The target was an antibiotic biosynthesis monooxygenase from Alphaproteobacteria.

Target sequence: MLIIAGHFKVPPTRRQAFVDAHADLVERARAYPGCLDLSISEDPFDQSRVNMVELWESEAVLNAWRKISNPPKTGIELQDEHVQKHLISHSGPPF

Starting antibody Fv, with its heavy (H:) and light (L:) chains each numbered sequentially: VH: QVQLQESGPGLVKPSQTLSLTCTVSGGSIIDISYGWSWIRQPPGKGLEWIGVINYRGKTFYSPSLKSRVSISWDTSKNQFSLKLSSVTPADTAVYYCAREDIGFELLTMDYWGQGTMVTVSS VL: QSALTQPPSVSGTPGQSVTISCAGANNNIGNFLYKSWYQQLPGTAPKLMIYKTNKRPSGIPDRFSGSKSGNTASLTISGLQAEDEADYYCASEDVDIAAVFGTGTKLTVL

Here is the predicted structure of the unmutated complex.
């Protein structure tokens, strides 16, 4: 099991269009077998920041998804990208 | 085909609120990919971007003006408006409205109104 | 105050080329991503001439061209004509600056 999580920046005036353009990708990913969660969202405090998280059962599932994902073509160059993949050693209730 | 027209008082007294309206024809102000901007130009000086309202009604303002500026819209009339509070003679300018590309074609401001002169007289 | 600096004036003679520069502020906030250029004839609204740094809208002559190097953009007008006498403004946006116009350049055709 793995998580891809972090944030990046886009121009503040284009951020909503950027996030809205990903609505179809998010819906299709959440329905894909082996996608446990996916979100792409505007940060409520930094007008340029976009937060993301992806949770996948396996790297094989993620790789298969990426071959068919067909992400939107925005042409916006992402700035200050701080996104990492983490391999999960243990998963359980938060408390 | 998209046309923009500014309207509002040409004379405003110091300390009052400047209020302008832009009427849009040939296109909808809720069109995805576009914002609706205000720009001003003091006599003999350069262009100053004031702010924009996007297709969901979210606003973004120039840092230098944001404490005094408000942009709003009336989607039933296909209009958007500028309010600038606590004006001084330094706010005397030609005020333009424009369509701003906030989507992915990356056109900046492709359609402009003709501009309206606002004088702040003390 | 503008974060995009242009020379106050440039001049040229008919048939020559002129170049107008637009330099972004060097700060820790970020870089300007794309530059656009506007022509303003006396008594008229600005007209978009260049977007995405080097693209022309439909109807703009190819003698108007744009380029970028680092945080500096340039507008080049080749085959200069008398009707090109106008004020020229660059504009840009950044992750830290929503939108901003340059300081403006008066082009005189001699």
């Amino acid at each position: 099991m793995l998580i891809i999580a972090g944030h990046f920046k886009v121009p503040p005036t284009r951020r909503q269009a950027f996030v809205d353009a990903h609505a179809d990708l998010v819906e299709r990913a959440r329905a894909y077998p082996g996608c446990l969660d996916l979100s792409i969202s505007e940060d409520p405090f930094d007008q340029s920041r976009v937060n993301m998280v992806e949770l996948w059962e396996s790297e094989a599932v993620l790789n298969a998804w990426r071959k068919i994902s067909n992400p939107p073509k925005t042409g916006i160059e992402l700035q200050d990208e701080h996104v990492q993949k983490h391999l999960i050693s243990h998963s359980g209730p938060p408390f | 085909q998209v046309q923009l027209q500014e309207s509002g008082p040409g004379l405003v007294k110091p300390s009052q609120t400047l209020s302008l309206t832009c009427t849009v024809s040939g296109g909808s102000i809720i069109d995805i990919s576009y914002g609706w901007s205000w720009i001003r130009q003091p006599p003999g000086k350069g262009l100053e971007w004031i702010g924009v309202i996007n297709y969901r009604g979210k606003t973004f303002y120039s840092p230098s003006l944001k404490s005094r500026v408000s942009i709003s819209w009336d989607t039933s009339k296909n209009q958007f408006s500028l309010k600038l509070s606590s004006v001084t003679p330094a706010d005397t300018a030609v005020y333009y409205c424009a369509r701003e590309d906030i989507g992915f074609e990356l056109l900046t401001m492709d359609y402009w109104g003709q501009g309206t002169m606002v004088t702040v007289s003390s | 105050q503008s974060a995009l600096t242009q020379p106050p004036s440039v001049s040229g003679t008919p048939g020559q080329s002129v170049t107008i520069s637009c330099a972004g502020a060097n700060n820790n906030i970020g870089n300007f991503l794309y530059k656009s250029w506007y022509q303003q004839l006396p008594g008229t609204a600005p007209k978009l001439m260049i977007y995405k740094t080097n693209k022309r809208p439909s109807g703009i002559p190819d003698r108007f061209s744009g380029s970028k190097s680092g945080n500096t953009a340039s507008l080049t007008i080749s085959g200069l004509q008398a009707e090109d006498e106008a004020d020229y403004y660059c504009a840009s946006e950044d992750v830290d600056i929503a939108a901003v116009f340059g300081t403006g350049t008066k082009l005189t055709v001699l």

All structures and outcomes here were predicted by computation, and none was measured experimentally.

## Trial 1: Around Arg14

The first trial combined H:Gly103Arg, H:Leu106Lys, H:Leu107Met and L:Glu93Lys. Three of the old residues met Arg14 (target residues carry no prefix): H:Gly103 by a backbone hydrogen bond, H:Leu106 by packing and L:Glu93 by a salt bridge. H:Leu107 had no stable contact.

The set was predicted to be severely damaging, and no reliable binding pose emerged. Three new positive charges around an arginine probably repelled it. The starting design remained the parent, the base for the next trial.

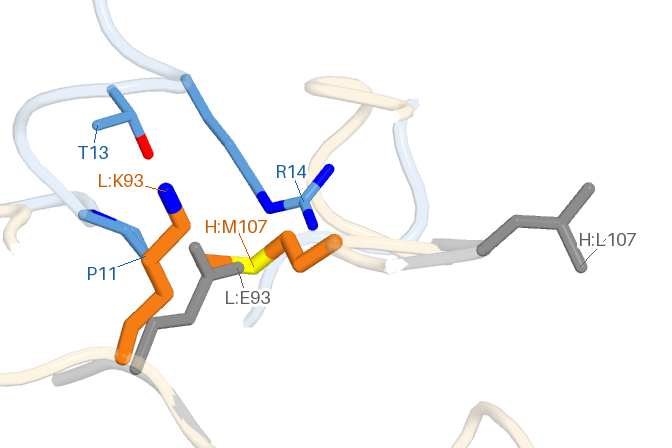
L:Glu93Lys and H:Leu107Met are overlaid on the parent's pose near Pro11, Thr13 and Arg14, with old side chains gray, new ones orange and target residues blue. The close-ups each come from a single predicted structure, whose polar contacts are dashed; the text follows the consensus of the predictions, so the two can differ.

## Trial 2: A proline and a hydroxyl

H:Glu105Pro and L:Phe32Tyr changed two residues that made no consistent contact with the target. The calculation disfavored the pair and could not place the antibody with confidence. The contacts offered no explanation, though proline may have restricted the shape of CDR-H3.

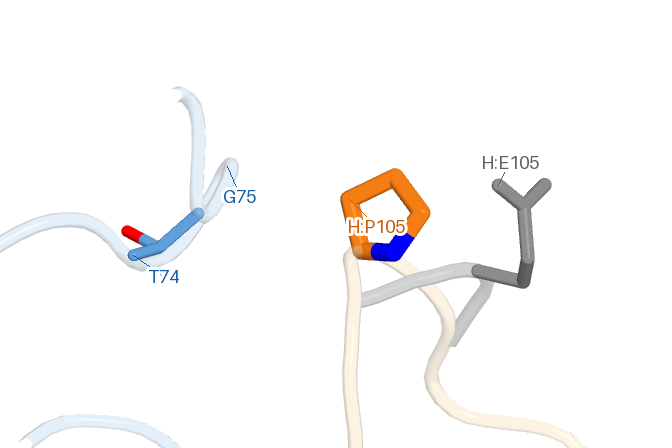
H:Glu105Pro is shown with Thr74 and Gly75.

## Trial 3: A lysine in CDR-L1

L:Asn31Lys replaced another residue without a lasting contact. It was predicted to be tolerated, with about no change, and was not kept. The lysine found no steady partner either, although L:Val95 gained a backbone hydrogen bond to Ser48.

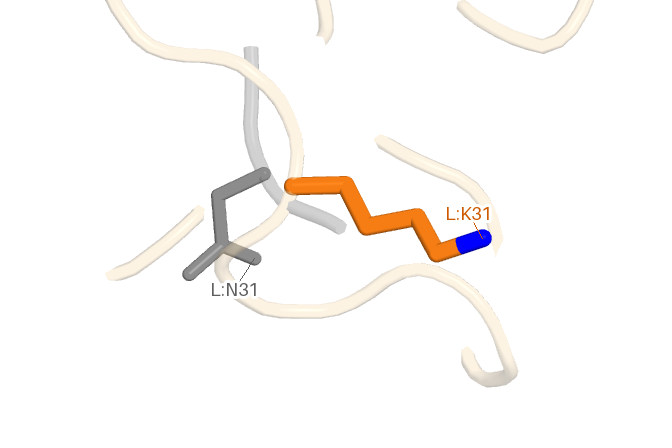
L:Asn31Lys is shown with no target residue close enough to draw.

## Trial 4: Three loops at once

This trial made H:Phe60Tyr, H:Ile102Pro, L:Leu33Trp and L:Tyr34Leu. H:Phe60 had rested against Pro12, Thr13 and Gln47, H:Ile102 against Thr13, and L:Leu33 against Pro11 and Gln79. L:Tyr34 had hydrogen-bonded to the Gly75 backbone.

The modelled interface deteriorated sharply, leaving no dependable pose. A bulky tryptophan or a proline among the residues holding Arg14 could have been responsible, but neither was tested alone.

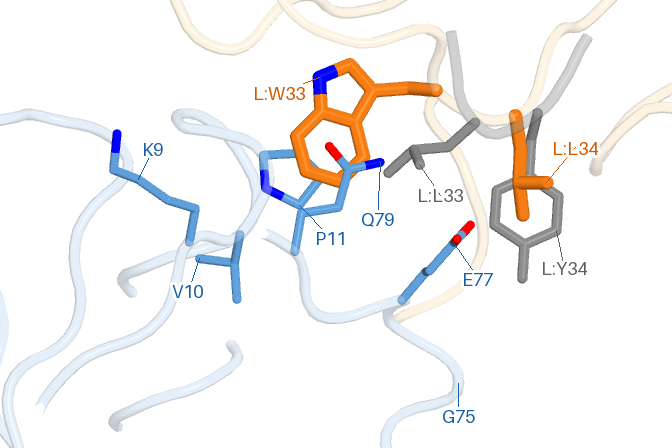
L:Leu33Trp and L:Tyr34Leu are shown with Pro11, Gly75, Glu77 and Gln79.

## Trial 5: Leucine at H:60

H:Phe60Leu removed the aromatic ring that lay against Pro12, Thr13 and Gln47. The replacement was predicted to be advantageous, and this variant became the parent.

Leucine touched the same three residues, so a smaller hydrophobic group may simply have fitted the patch more comfortably. The backbone hydrogen bond from L:Val95 to Ser48 also appeared, but it had brought no evident benefit in trial 3.

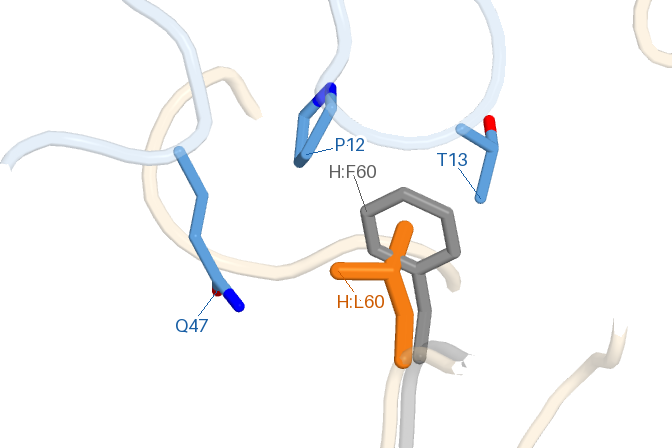
H:Phe60Leu is shown with Pro12, Thr13 and Gln47.

## Trial 6: Two acids and two packing residues

Next came H:Tyr55Ile, H:Asp101Glu, L:Leu33Met and L:Glu93Tyr. Both original acids had formed salt bridges with Arg14. H:Tyr55 had hydrogen-bonded to Asp20 and the Ala17 backbone, while L:Leu33 had touched Pro11, Glu77 and Gln79.

The combination was strongly disfavored, and its placement was uncertain. Removing one acid and lengthening the other probably disturbed the arrangement around Arg14.

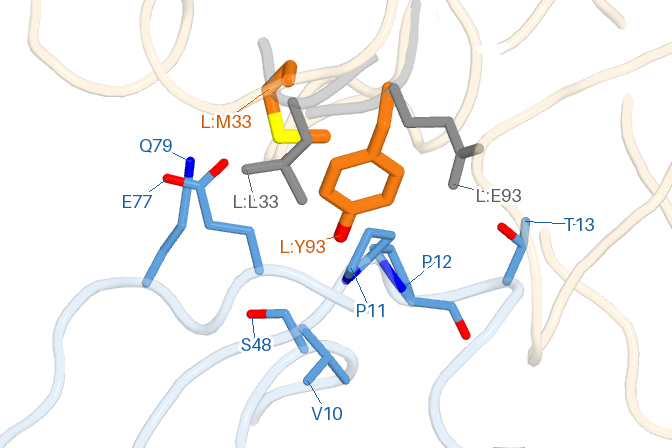
L:Glu93Tyr and L:Leu33Met are overlaid on the parent's pose near Pro11, Thr13, Glu77 and Gln79.

## Trial 7: Light-chain charges and CDR-H2

H:Tyr55Phe and H:Leu60Met were joined by L:Tyr34Glu and L:Asp94Arg. The tyrosines had supplied hydrogen bonds to Ala17, Asp20 and Gly75. H:Leu60 had covered the patch around Pro12, a residue that L:Asp94 only grazed.

These replacements were predicted to destabilize the complex greatly. Without a trustworthy pose, the effects of the altered charges could not be separated from those of the CDR-H2 changes.

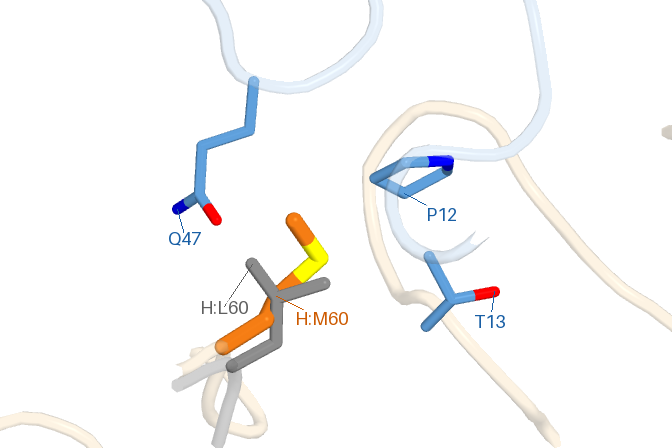
H:Leu60Met is shown with Pro12, Thr13 and Gln47.

## Trial 8: Two smaller polar residues

H:Tyr55Asn and L:Leu33Ser removed the tyrosine beside Ala17 and Asp20 and the leucine against Pro11, Glu77 and Gln79. The modelled interface improved, and both were carried forward.

H:Asn55 hydrogen-bonded to Gln16. L:Ser33 had no steady partner, but its neighbor L:Phe32 now lay against Val10, Pro11 and Gln79. Shrinking one side chain may have let the adjacent ring reach the target, although either replacement could have produced the gain.

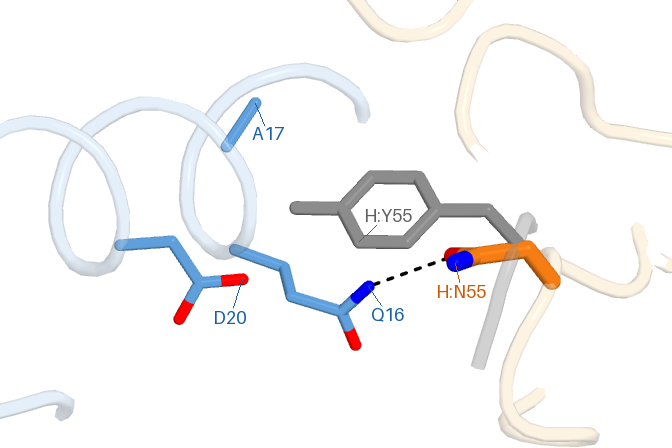
H:Tyr55Asn is shown with Gln16, Ala17 and Asp20.

## Trial 9: Two basic and two small residues

This trial introduced H:Lys58Arg, H:Leu106Ala, L:Asn31Lys and L:Val95Ser. In the parent, H:Lys58 formed a salt bridge with Glu42, and H:Leu106 leaned on Arg14. L:Asn31 brushed Glu77 and Gln79, while L:Val95 sat against Lys9 and Gln79.

The calculation favored the set, which became the new parent. H:Arg58 kept the salt bridge and added a hydrogen bond to Gln16, and H:Ala106 made a backbone hydrogen bond to Arg14. L:Lys31 gained a backbone hydrogen bond to Gln79 and a salt bridge with Asp80, whereas L:Ser95 made only glancing contact.

The added polar contacts plausibly outweighed the lost packing. Since L:Asn31Lys had been neutral in trial 3, any benefit from it probably depended on its new surroundings.

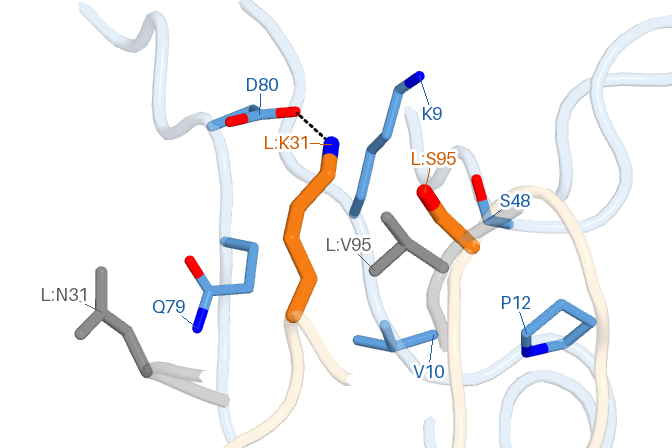
L:Val95Ser and L:Asn31Lys are shown with Lys9, Ser48, Gln79 and Asp80.

## Trial 10: Two phenylalanines and two hydrogen bonds

The replacements were H:Asn54Asp, H:Phe104Ser, L:Phe32Tyr and L:Ser33Thr. H:Phe104 had nestled against Ala17, Thr74 and Ile76, and L:Phe32 against Lys9, Val10, Pro11 and Gln79. H:Asn54 had hydrogen-bonded to Gln16, and L:Ser33 by now to Glu77.

The set was predicted to be highly damaging and gave no convincing pose. Serine was probably too small and polar for the patch under H:Phe104, though the other changes may have contributed.

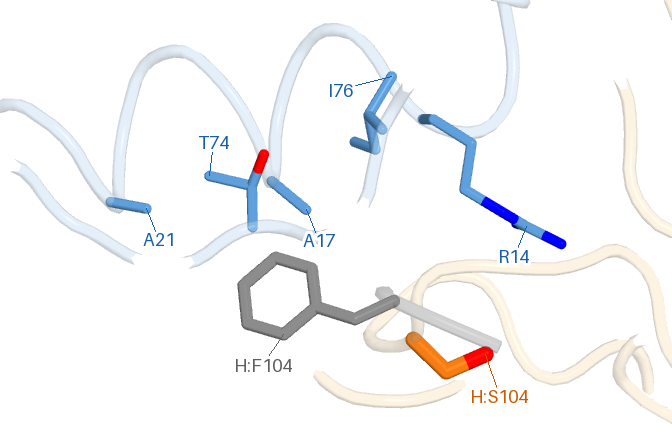
H:Phe104Ser is shown with Ala17, Ala21, Thr74 and Ile76.

## Trial 11: A shorter acid and a tyrosine

H:Glu100Asp shortened a residue that scarcely reached Thr13, while L:Phe32Tyr added a hydroxyl to the ring beside Lys9, Val10, Pro11 and Gln79. The modelled interface deteriorated badly.

H:Asp100 gained a salt bridge with Arg14, but the antibody shifted and L:Tyr32 lost Lys9. H:Asn54, H:Asn55 and H:Arg56 all let go of Gln16, with H:Asn54 turning to Asp20 and H:Arg56 lying against Asp20 and Ala23. The extra salt bridge apparently could not make up for this rearrangement.

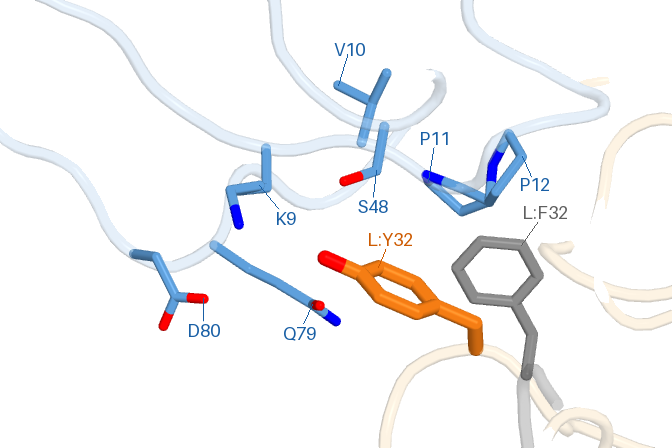
L:Phe32Tyr is shown near Lys9, Val10, Pro11 and Gln79, with the parent overlaid on the new pose.

## Trial 12: Redistributing aspartates

H:Asn54Asp, H:Phe104Tyr, L:Tyr34Asp and L:Asp94Asn came together. The heavy-chain residues had engaged Gln16 and the patch around Ile76, respectively, while the light-chain pair only skimmed Gly75 and Pro12.

The calculation heavily disfavored the variant and found no clear docking arrangement. New negative charges may have suited this surface poorly, given Asp20 and Glu77, or the added hydroxyl may have been hard to bury.

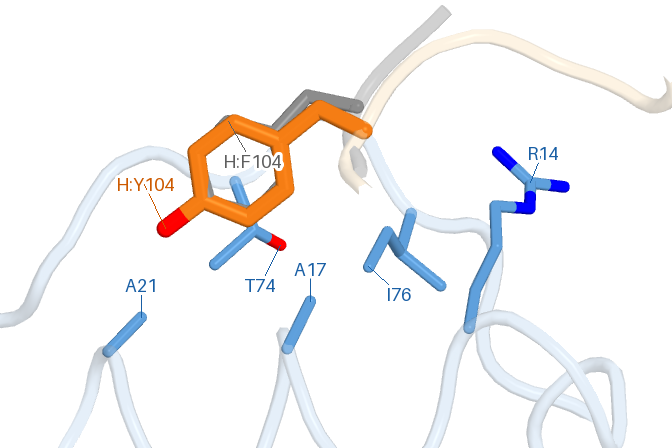
H:Phe104Tyr is shown with Ala17, Ala21, Thr74 and Ile76.

## Trial 13: Proline at H:105

H:Glu105Pro was now tried alone, replacing a glutamate in marginal contact with Arg14. It was predicted to destabilize the complex severely, and the pose became unreliable.

With so little direct contact to lose, the backbone was the likelier cause. Proline lacks an amide hydrogen and limits backbone angles, which could have distorted the loop between H:Phe104 and H:Ala106. This also fitted trial 2.

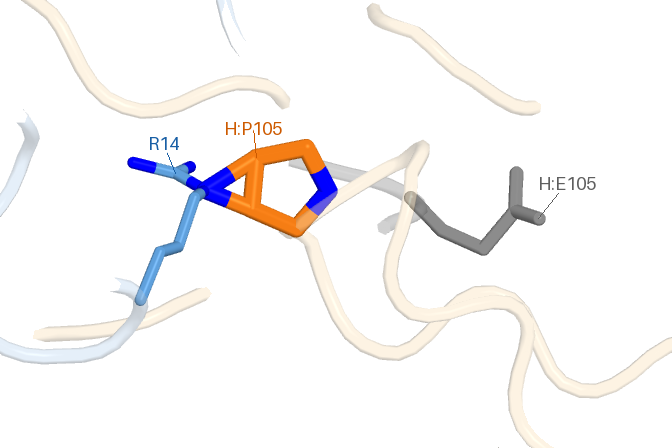
H:Glu105Pro is shown with Arg14.

## Trial 14: Acid lengths in CDR-L3

L:Glu93Asp and L:Asp96Glu changed length while preserving charge. L:Glu93 had lain against Pro11 and Arg14 and formed a salt bridge with the latter, whereas L:Asp96 had no regular partner. The pair was predicted to be very damaging.

L:Asp93 kept the salt bridge and Pro11 contact and hydrogen-bonded to Thr13, but no longer packed against Arg14. L:Glu96 stayed unengaged. Elsewhere, L:Phe32 reached Glu77 and H:Arg58 lost its bond to Gln16. Glutamate's extra methylene may have mattered, though these modest changes did not fully explain so large a drop.

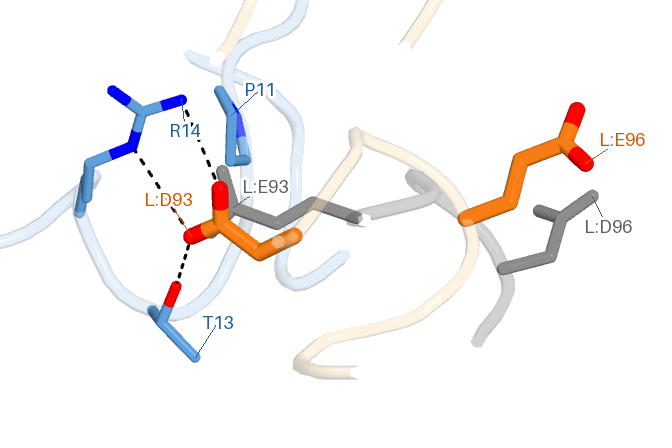
L:Glu93Asp and L:Asp96Glu are shown with Pro11, Thr13 and Arg14.

## Trial 15: Two neighbors of Pro11

L:Phe32Tyr and L:Glu93Asp altered two residues that both touched Pro11, the glutamate also pairing with Arg14. The variant was strongly disfavored and could not be positioned reliably. Each replacement had appeared only in disfavored variants, suggesting a tight fit here, although neither was isolated.

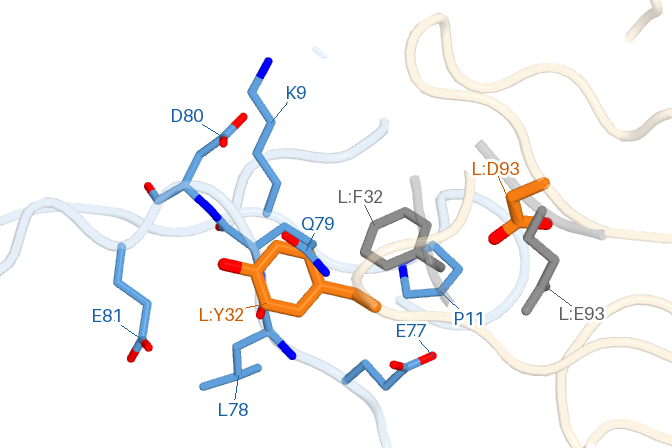
L:Phe32Tyr and L:Glu93Asp are overlaid on the parent's pose near Lys9, Pro11, Glu77 and Gln79.

## Trial 16: Amides and a histidine

H:Phe104Asn, L:Phe32His, L:Tyr34Asn and L:Glu93Gln replaced the rings on the Ile76 and Pro11 patches, a tyrosine just reaching Gly75, and an acid paired with Arg14.

The modelled interface deteriorated greatly, with no credible pose. Losing hydrophobic packing and a salt bridge together was the probable cause, and the parent was retained.

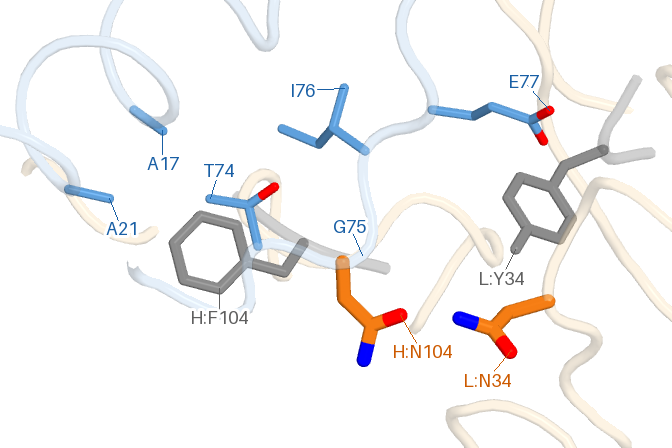
H:Phe104Asn and L:Tyr34Asn are shown with Ala17, Thr74, Gly75 and Ile76.

## What the predictions favored

The best design came from trial 9 and was predicted to be far better than the start. It carried H:Tyr55Asn, H:Lys58Arg, H:Phe60Leu, H:Leu106Ala, L:Asn31Lys, L:Leu33Ser and L:Val95Ser, and its interface was modelled with moderate confidence.

Final sequence: VH: QVQLQESGPGLVKPSQTLSLTCTVSGGSIIDISYGWSWIRQPPGKGLEWIGVINNRGRTLYSPSLKSRVSISWDTSKNQFSLKLSSVTPADTAVYYCAREDIGFEALTMDYWGQGTMVTVSS VL: QSALTQPPSVSGTPGQSVTISCAGANNNIGKFSYKSWYQQLPGTAPKLMIYKTNKRPSGIPDRFSGSKSGNTASLTISGLQAEDEADYYCASEDSDIAAVFGTGTKLTVL

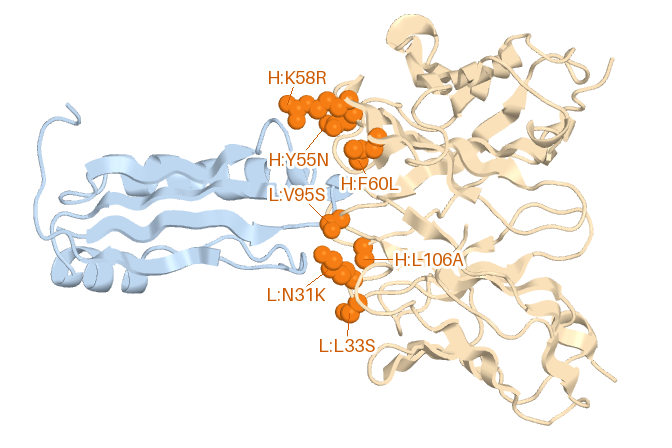
The final complex is shown with the target pale blue, the binder pale orange and side chains that differ from the start as orange spheres.

The predictions favored surrounding Arg14 with the acids H:Asp101 and L:Glu93 and with backbone hydrogen bonds from CDR-H3. They also favored hydrophobic side chains nearby: H:Phe104 on Ala17, Thr74 and Ile76, L:Phe32 on the Pro11 patch, and H:Ile102 on Thr13. Leucine in place of phenylalanine at H:60 was the only gain traced to a single replacement.

Polar residues completed the preferred interface. H:Asn54, H:Asn55 and H:Arg58 hydrogen-bonded to Gln16, and the small L:Ser33 to Glu77. The basic H:Arg56, H:Arg58 and L:Lys31 paired with Asp20, Glu42 and Asp80, respectively.

The clearest thing to avoid was proline at H:105. Combined replacements also argued against positive charges around Arg14, shortening or neutralizing L:Glu93, and making H:Phe104 or L:Phe32 more polar, even by a single hydroxyl.